Mutating a minibinder against an archaeal ACT domain-containing protein

The target is an ACT domain-containing protein from Archaea: MKEFDVYVQNKPGELAKICELLGANGVNIKAIASERANDKPMIRIVTDDEATAKSALAHSGIRYDLRDVISVRMPDRPGELGKVARKLARVMVNVDSIYILGKEGGATEIAFTVDNAMKAQEALK

The starting minibinder is: SNYTVSISVSKKGEIVAQVFSSKGKQLAAFAAEKGQSEKEIRKELKKQFKKFGYDLKKASKVIKKFAKARANRDIASIFDAAEDVYDLFAANQ

Co-folded model of the target and the binder:
């Protein structure tokens, strides 16, 4: 699973433009965030169709980077997400983003990006 | 689910929580800088929940929990409280 780090202009409507482009190409957004870091605005997106998303962004001349995303399913009960965060902190893994993707069948699915994916996956076994 | 809740921590230590619809419409956005009090954070959350028509009485526990976790800079508690925000938005469909 990949996160698209989409580089956008610092002006209104950029988020809507990206979402409309993906929607027009039949790509669903599973998770999204806007980044307010320094002078470079960014939209982070997890999709259900990475190949089509790549093609749509490229054909529109939109720059992006890809990151690996860790997906975890956990019991749908209070405190489970916080336990994941504490496990990652204990092994000195920094979490850049967490996405709550949905809740179905008594489980919560989350996705997150970290500075060390192998270390994070080992810690969450 | 019709909603995405994202939580990120900036390099400055700013915590950003956002709620989006499945079509990418931003429904709520909340960022706190270093030094904001629990009271200031609660006031901003109430404003966001009122803007979207939520009953503030029903949302009050979620607002208090999130504001306290944010004020204490307890990342794990922030993530737990953000899950409560997800549940509140999902139930309001």
């Amino acid at each position: 699973m990949k996160e698209f780090d989409v580089y956008v202009q610092n002006k209104p409507g950029e988020l809507a433009k990206i979402c409309e482009l993906l929607g027009a190409n039949g790509v669903n957004i599973k998770a999204i965030a806007s980044e307010r870091a320094n002078d470079k605005p960014m939209i982070r997106i997890v999709t259900d169709d990475e190949a089509t998303a790549k093609s749509a962004l490229a054909h529109s001349g939109i720059r992006y980077d890809l990151r690996d995303v860790i997906s975890v399913r956990m019991p749908d009960r209070p405190g489970e997400l916080g336990k994941v965060a504490r496990k990652l902190a204990r092994v000195m893994v920094n979490v850049d983003s967490i996405y709550i993707l949905g809740k179905e069948g008594g489980a919560t699915e989350i996705a997150f990006t970290v500075d060390n994916a192998m270390k994070a996956q080992e810690a969450l076994k | 689910s019709n909603y995405t809740v994202s939580i990120s921590v900036s390099k400055k230590g700013e915590i950003v929580a956002q709620v989006f619809s499945s079509k990418g419409k931003q429904l709520a956005a909340f960022a706190a800088e270093k030094g904001q009090s629990e009271k200031e954070i609660r006031k901003e959350l109430k404003k966001q929940f009122k803007k979207f028509g939520y009953d503030l009485k029903k949302a009050s526990k979620v607002i208090k929990k999130f504001a306290k976790a944010r004020a204490n800079r307890d990342i794990a508690s922030i993530f737990d409280a953000a899950e409560d925000v997800y549940d509140l938005f999902a139930a309001n469909q």

Every structure and every change in binding described here is a prediction, with nothing measured.

What does S6V do in the binder's first strand? The starting design cannot be placed reliably on the target, so Ser6 has no known partners. The variant is predicted to bind worse. Its placement is just as uncertain, leaving no contacts to explain why.

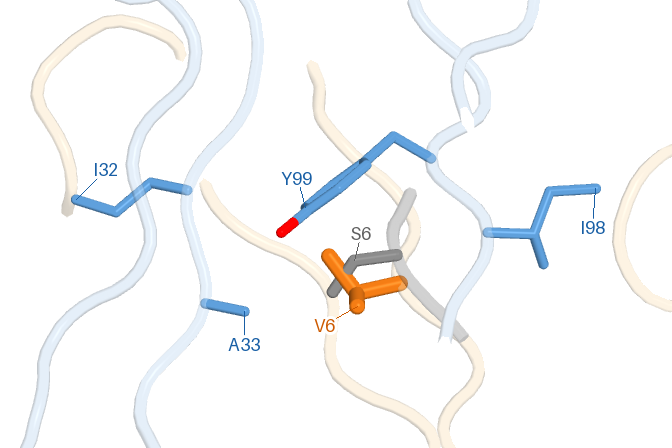
S6V near target Ile32 and Tyr99, with the old side chain in gray, the new one in orange and target residues in blue. The close-ups each come from a single predicted structure, whose polar contacts are dashed; some don't hold up in repeat predictions, and the text doesn't count them.

How about S8T, further along that strand? Ser8 likewise has no contacts to go on. This mutation is expected to help, and the variant becomes the running best. The binder now has a defined position, with Thr8 against target Ser97. Threonine's branched side chain favors strands, so it may steady this one.

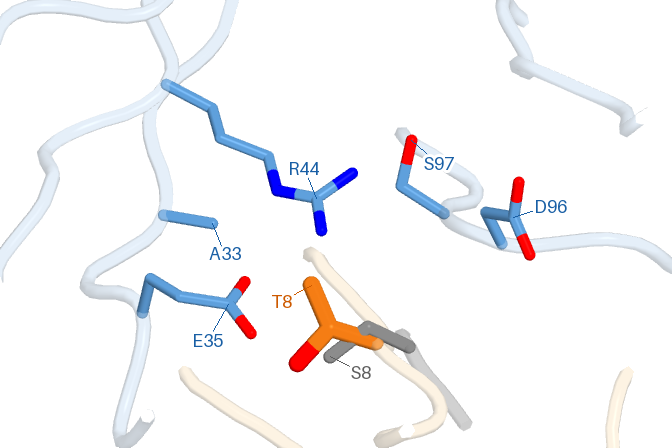
S8T, with target Asp96 and Ser97 among the surrounding residues.

What happens with V5A+Q18N? The binder's Val5 pairs its backbone with target Ile100, while Gln18, in the second strand, rests on target Ser34 and hydrogen-bonds to its backbone. The pair is predicted to impair binding. Both new residues only graze the target, and both hydrogen bonds disappear. Asparagine may be too short to reach, though either mutation could be responsible.

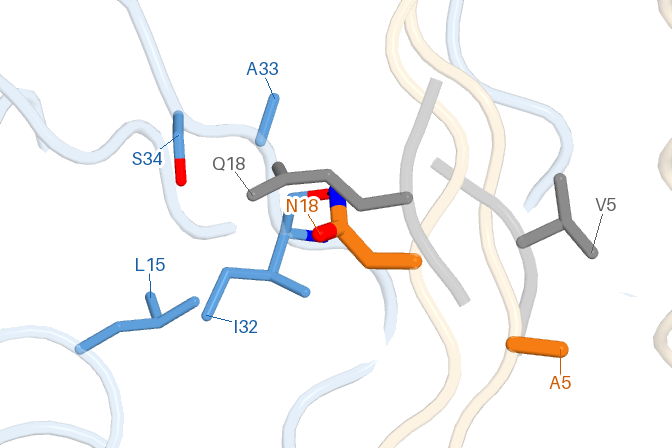
V5A+Q18N near target Ile32, Ala33 and Ser34, with the old binder overlaid on the new pose.

And V5A+E83D? Alongside the Val5 change, this shortens Glu83 in the binder's third helix, which forms a salt bridge with target Lys103, hydrogen-bonds to target Thr108 and lies near the like-charged target Asp76. The variant is inferior by the score. Ala5 keeps its backbone bond and Asp83 its salt bridge, but the Thr108 bond and the packing against Lys103 are lost, which may contribute.

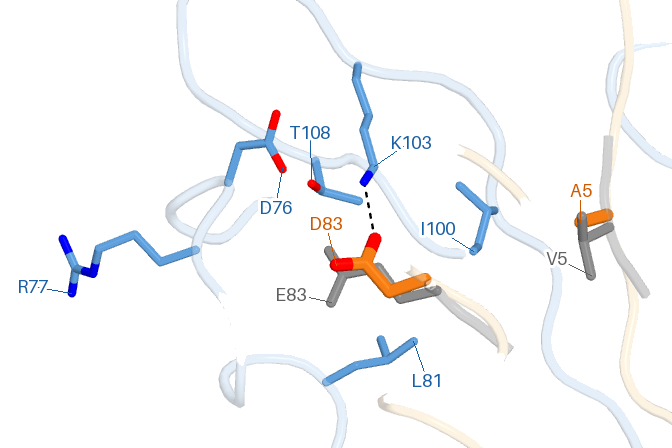
V5A+E83D with target Asp76, Ile100, Lys103 and Thr108.

What comes of V5A+D74E+I75V+I78L? Of these binder residues, only Val5 has a steady partner, target Ile100. Asp74 lies in a loop, and both isoleucines sit early in the third helix. This variant is predicted to bind far better, and all four mutations are carried forward. Ala5 now packs against Ile100 as well as bonding to it, binder Val75 meets target Leu88 and Val95, and Leu78 brushes target Ile98. The binder's unchanged Phe79 also reaches Leu88, while Glu74 makes no lasting contact. The helix seems to sit better on this nonpolar patch, but no single mutation can take the credit.

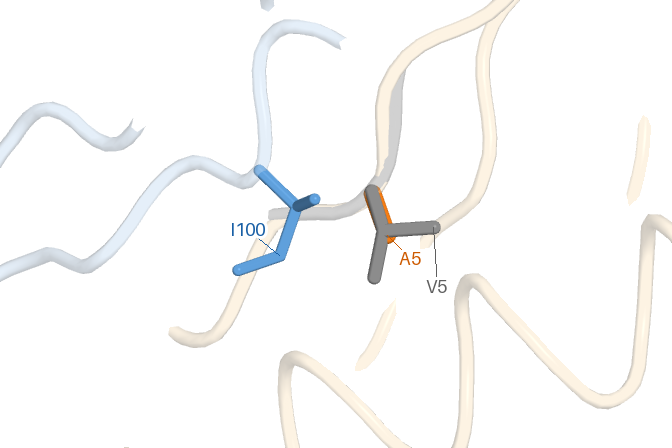
V5A beside target Ile100.

How does Y86W fare? The binder's Tyr86 lies against target Ile100, Gly102 and Lys103, and hydrogen-bonds to the Lys103 backbone. The swap is expected to hurt badly. Trp86 loses that bond and the Gly102 contact, and binder Val75 parts from target Val95. The larger ring probably fits this surface less well and shifts the helix.

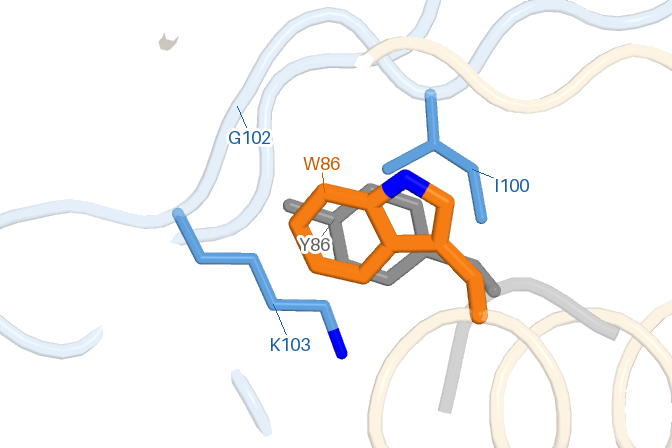
Y86W with target Ile100, Gly102 and Lys103.

What about I7T, where the binder's first strand pairs its backbone with target Ile98? Predicted binding is far worse. The backbone bond survives, so the contacts offer little explanation. A polar hydroxyl may be costly where a nonpolar side chain used to sit.

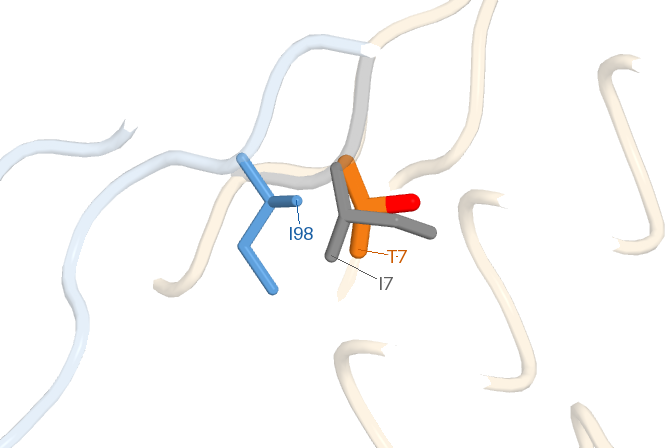
I7T beside target Ile98.

What is the effect of S1D+V75I? The binder's Ser1 makes a backbone hydrogen bond with target Glu104, and Val75 touches target Leu88 and Val95. By the score, the result is far inferior. Ile75 keeps both partners, whereas Asp1 lets go of the target. Repulsion between Asp1 and Glu104 is plausible, although the extra bulk at position 75 may also matter.

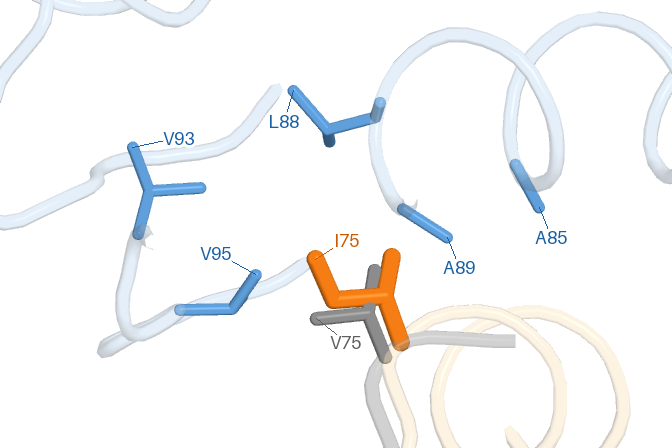
V75I among target Ala85, Leu88 and Val95.

What if E83Q removes a charge? The binder's Glu83 now packs against target Leu81 and Lys103 and forms a salt bridge with the latter, while still lying near target Asp76. The mutation is predicted to impair binding. Gln83 retains only Leu81, suggesting that the salt bridge is worth more than any relief from the nearby negative charge.

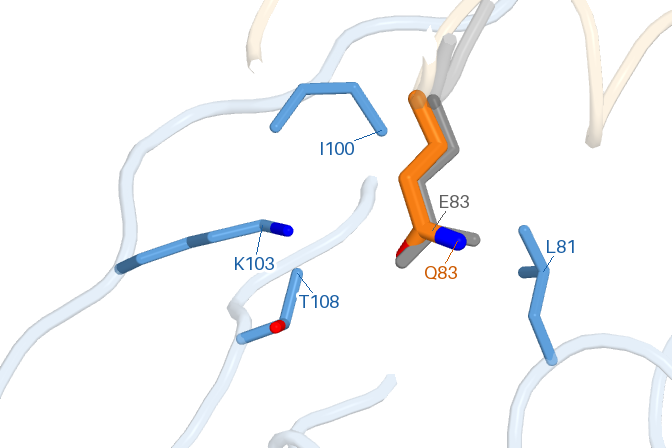
E83Q with target Leu81 and Lys103.

How does the third helix take L78H? The binder's Leu78 makes only glancing contact with target Ile98. The variant is predicted to bind far worse and can no longer be placed reliably. A polar ring may disturb nonpolar packing, within the binder or at the interface, so a light contact need not mean a position is free to change.

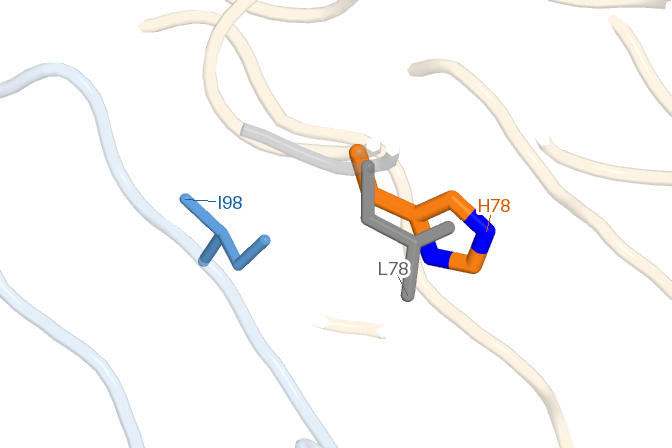
L78H near target Ile98, with the variant overlaid on the earlier design's pose.

Where does V75P+E83D lead? The binder's Val75 sits on target Leu88 and Val95, and Glu83 on target Leu81 and Lys103. This pair is superior by the score and gives the new running best. Pro75 keeps both neighbors, and Asp83 holds the salt bridge without lying close to target Asp76. Binder Leu78 settles onto target Val95 and Ile98, and Phe79 adds target Val84. Proline often suits the start of a helix, and the shorter acid may ease repulsion. Their shares are unclear, especially as E83D was earlier part of an inferior variant.

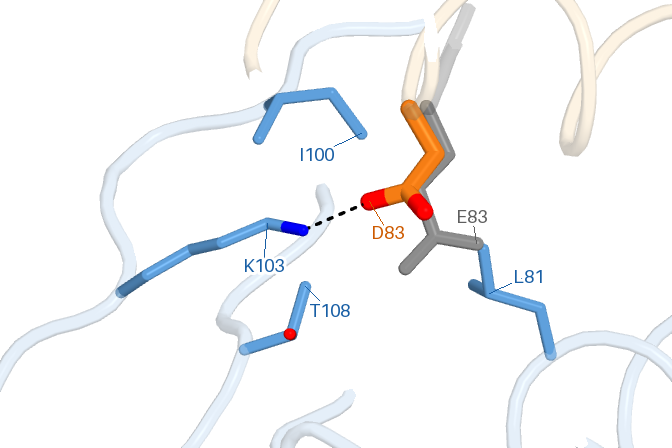
E83D with target Leu81, Lys103 and Thr108.

What does trimming the binder's Ile7 with I7V do? Its link to the target is the backbone bond with Ile98. The trim is expected to hurt. Val7 keeps the bond, but binder Leu78 loses its packing on target Val95 and Ile98, perhaps because the strand side chain helps position the helix.

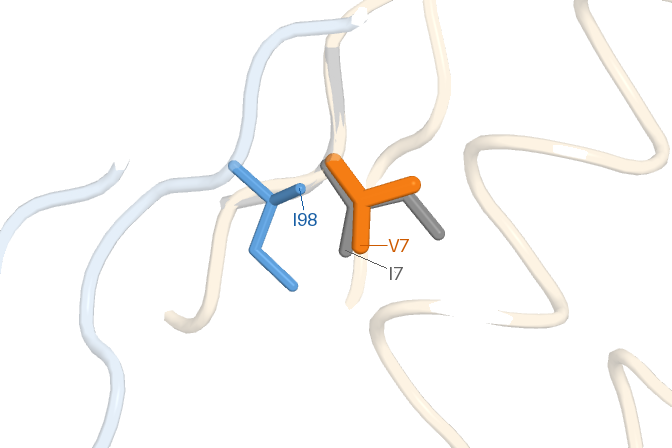
I7V beside target Ile98.

What happens when S10K+F20W+P75W+F79W adds bulk? The binder's Ser10 has no steady partner, while Phe20 covers target Leu15, Ile32 and Ala33. Pro75 touches target Leu88 and Val95, and Phe79 nestles among target Val84, Ala85, Leu88, Ile98, Ile110 and Phe112. The combination is predicted to impair binding severely. Lys10 gains a salt bridge to target Glu35 and Trp20 holds its patch, but Trp75 only skims Ala85, and Trp79 shifts away from Leu88, Ile110 and Phe112. The helix's tryptophans are probably too large for these sites.

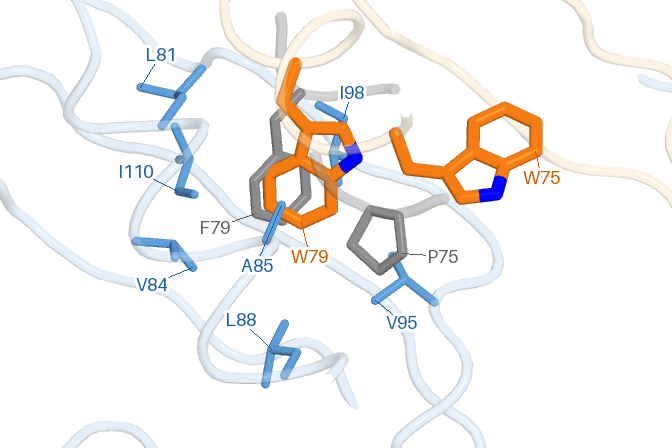
P75W+F79W among target Val84, Ala85, Leu88, Val95 and Ile110.

How about I7V+A81L? The binder's Ile7 bonds to the backbone of target Ile98, while its Ala81, in the third helix, has no lasting target contact. The variant is predicted to bind better and takes over as the running best. Val7 now also packs against Ile98, and binder Phe79 gains target Val95. Since I7V alone was inferior on the same background, A81L makes the difference here. The new leucine has no steady target partner either, so it may work through the binder's own packing, perhaps making up for the smaller valine.

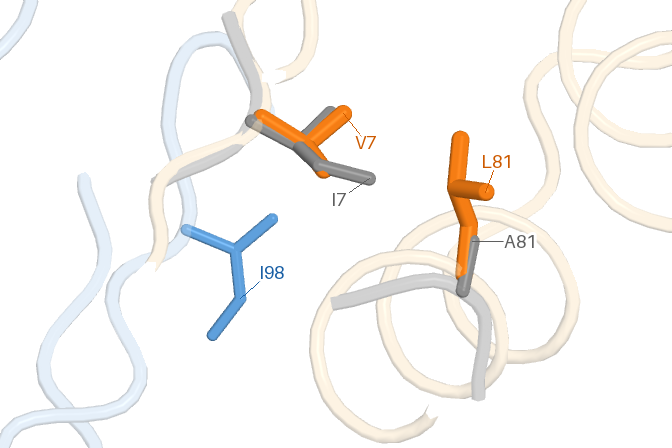
I7V+A81L with target Ile98.

What follows from T4N+A5I+P75L+Y86W? In the binder's strand, Thr4 touches target Ala31 and Leu101, and Ala5 target Ile100. In its helix, Pro75 meets target Ala85, Leu88 and Val95, and Tyr86 target Ile100, Gly102 and Lys103. The score makes this variant far inferior. Leu75 and Trp86 keep those partners, but Asn4 moves to target Ile32, Ile5 retains only its backbone bond, and binder Ala82 leaves target Ile98. Added bulk may loosen the fit, in keeping with the result for Y86W alone.

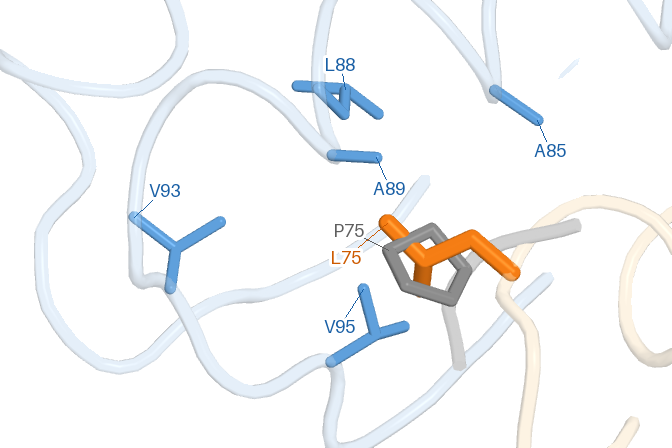
P75L among target Ala85, Leu88 and Val95.

What do the charges of A5R+Q26D bring? The binder's Ala5 bonds to and packs against target Ile100, while Gln26, in a loop, just brushes target Ser34. Binding is predicted to be much worse, with no dependable arrangement of the complex. A long, charged arginine could disrupt the strand pairing, though Asp26 cannot be ruled out.

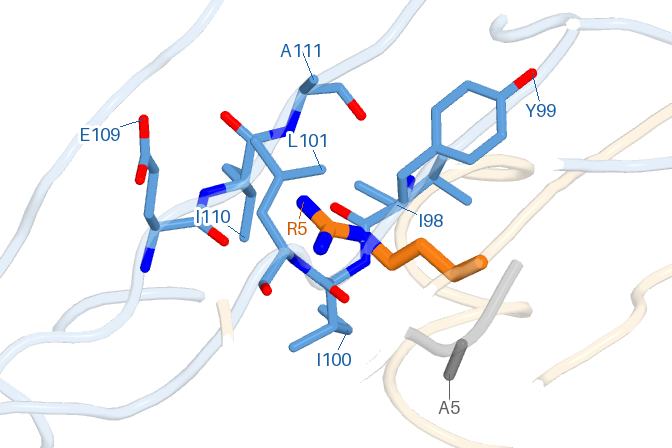
A5R near target Tyr99, Ile100 and Leu101, with the variant superimposed on the earlier design's pose.

How does F20M compare? The binder's Phe20 ring lies across target Leu15, Ile32 and Ala33. Predicted binding is about the same, and the running best keeps phenylalanine. Met20 still touches Leu15 and Ile32, while binder Gln18 picks up Ala33. A flexible nonpolar side chain can apparently stand in for the ring.

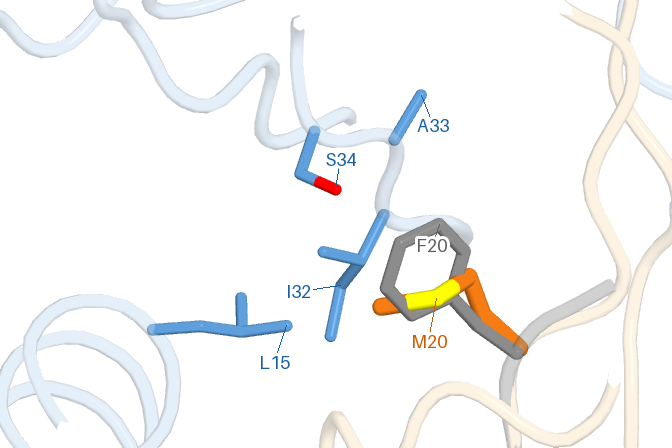
F20M with target Leu15, Ile32 and Ala33.

What about T4G+A5R+V7M+F79Y? The binder's Thr4 touches target Ala31 and Leu101, Ala5 and Val7 pair with target Ile100 and Ile98, and Phe79 fills the pocket around target Leu88 and Phe112. These mutations are expected to hurt greatly, and the binder's position becomes uncertain. Glycine may loosen the strand, arginine may crowd it, or tyrosine may bury an unpaired hydroxyl, but the effects cannot be separated.

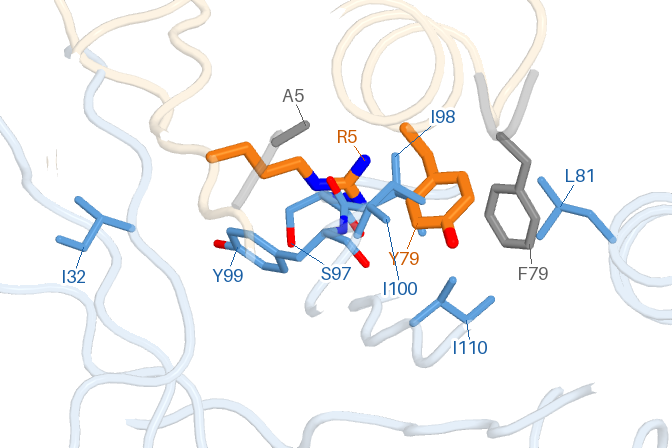
A5R+F79Y near target Ile98, Ile100 and Ile110, with the variant overlaid on the earlier design's pose.

And what does S6V+F20E+A82T+Y86P do? The binder's Ser6 bonds to the backbone of target Ile32 and touches target Tyr99, while Phe20 covers the patch around target Leu15. Ala82 rests on target Ile98 and Ile100, and Tyr86 on target Ile100, Gly102 and Lys103. This variant is predicted to bind far worse, with no reliable placement from which to read contacts. A charge on a nonpolar patch and a proline inside a helix are both plausible causes, and S6V was already unfavorable in the starting design.

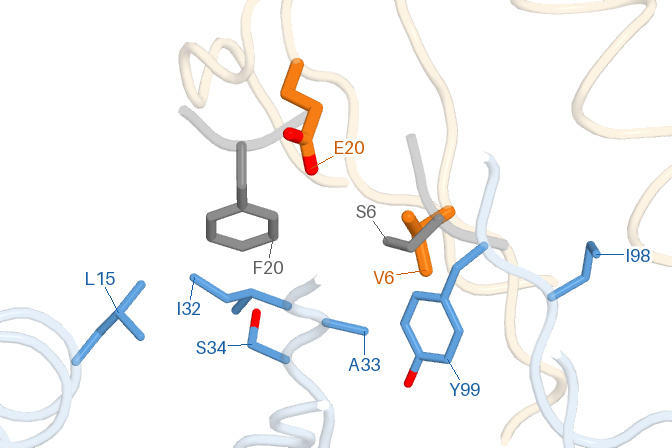
S6V+F20E near target Leu15, Ile32 and Tyr99, with the variant superimposed on the earlier design's pose.

The best design overall is the one reached with I7V+A81L. It differs from the start by V5A+I7V+S8T+D74E+I75P+I78L+A81L+E83D, has a confidently modelled interface and is predicted to bind far better.

Its sequence is: SNYTASVTVSKKGEIVAQVFSSKGKQLAAFAAEKGQSEKEIRKELKKQFKKFGYDLKKASKVIKKFAKARANREPASLFDLADDVYDLFAANQ

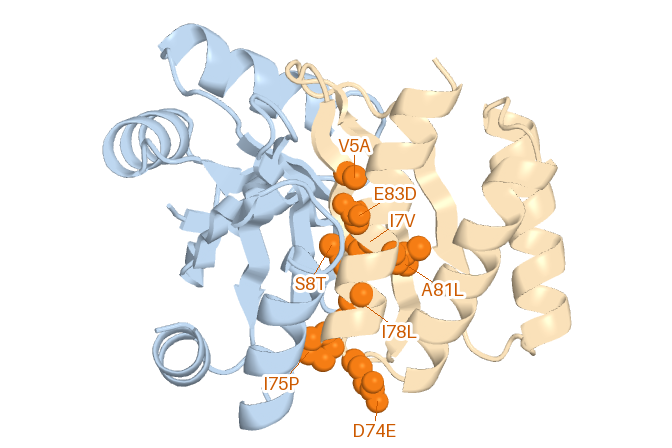
The whole final complex, with the target in pale blue, the binder in pale orange and side chains that differ from the start as orange spheres.

For this target, the predictions favor a strand that pairs backbone to backbone, joining binder positions 5, 7 and 9 to target Ile100, Ile98 and Asp96. They lean toward a small residue at 5 and a branched, nonpolar one at 7, with valine preferred only alongside binder Leu81. Nearby, binder Ser6 and Gln18 supply hydrogen bonds to target Ile32 and Ser34, and phenylalanine or methionine at 20 covers target Leu15 and Ile32.

They also favor a helix lying closely on the target's nonpolar face. That means compact proline at binder position 75, leucine at 78, phenylalanine at 79 in the pocket lined by target Leu88, Ile110 and Phe112, alanine at 82 and tyrosine at 86. Acidic residues at 83 and 87 form salt bridges with target Lys103.

Single mutations argue against polar replacements at binder positions 7 and 78, losing the charge at 83, and tryptophan at 86. With less certainty, because they were tried only in combinations, the predictions also disfavor aspartate at 1, arginine at 5, glutamate at 20, tryptophan at 75 or 79, and proline deep in the helix.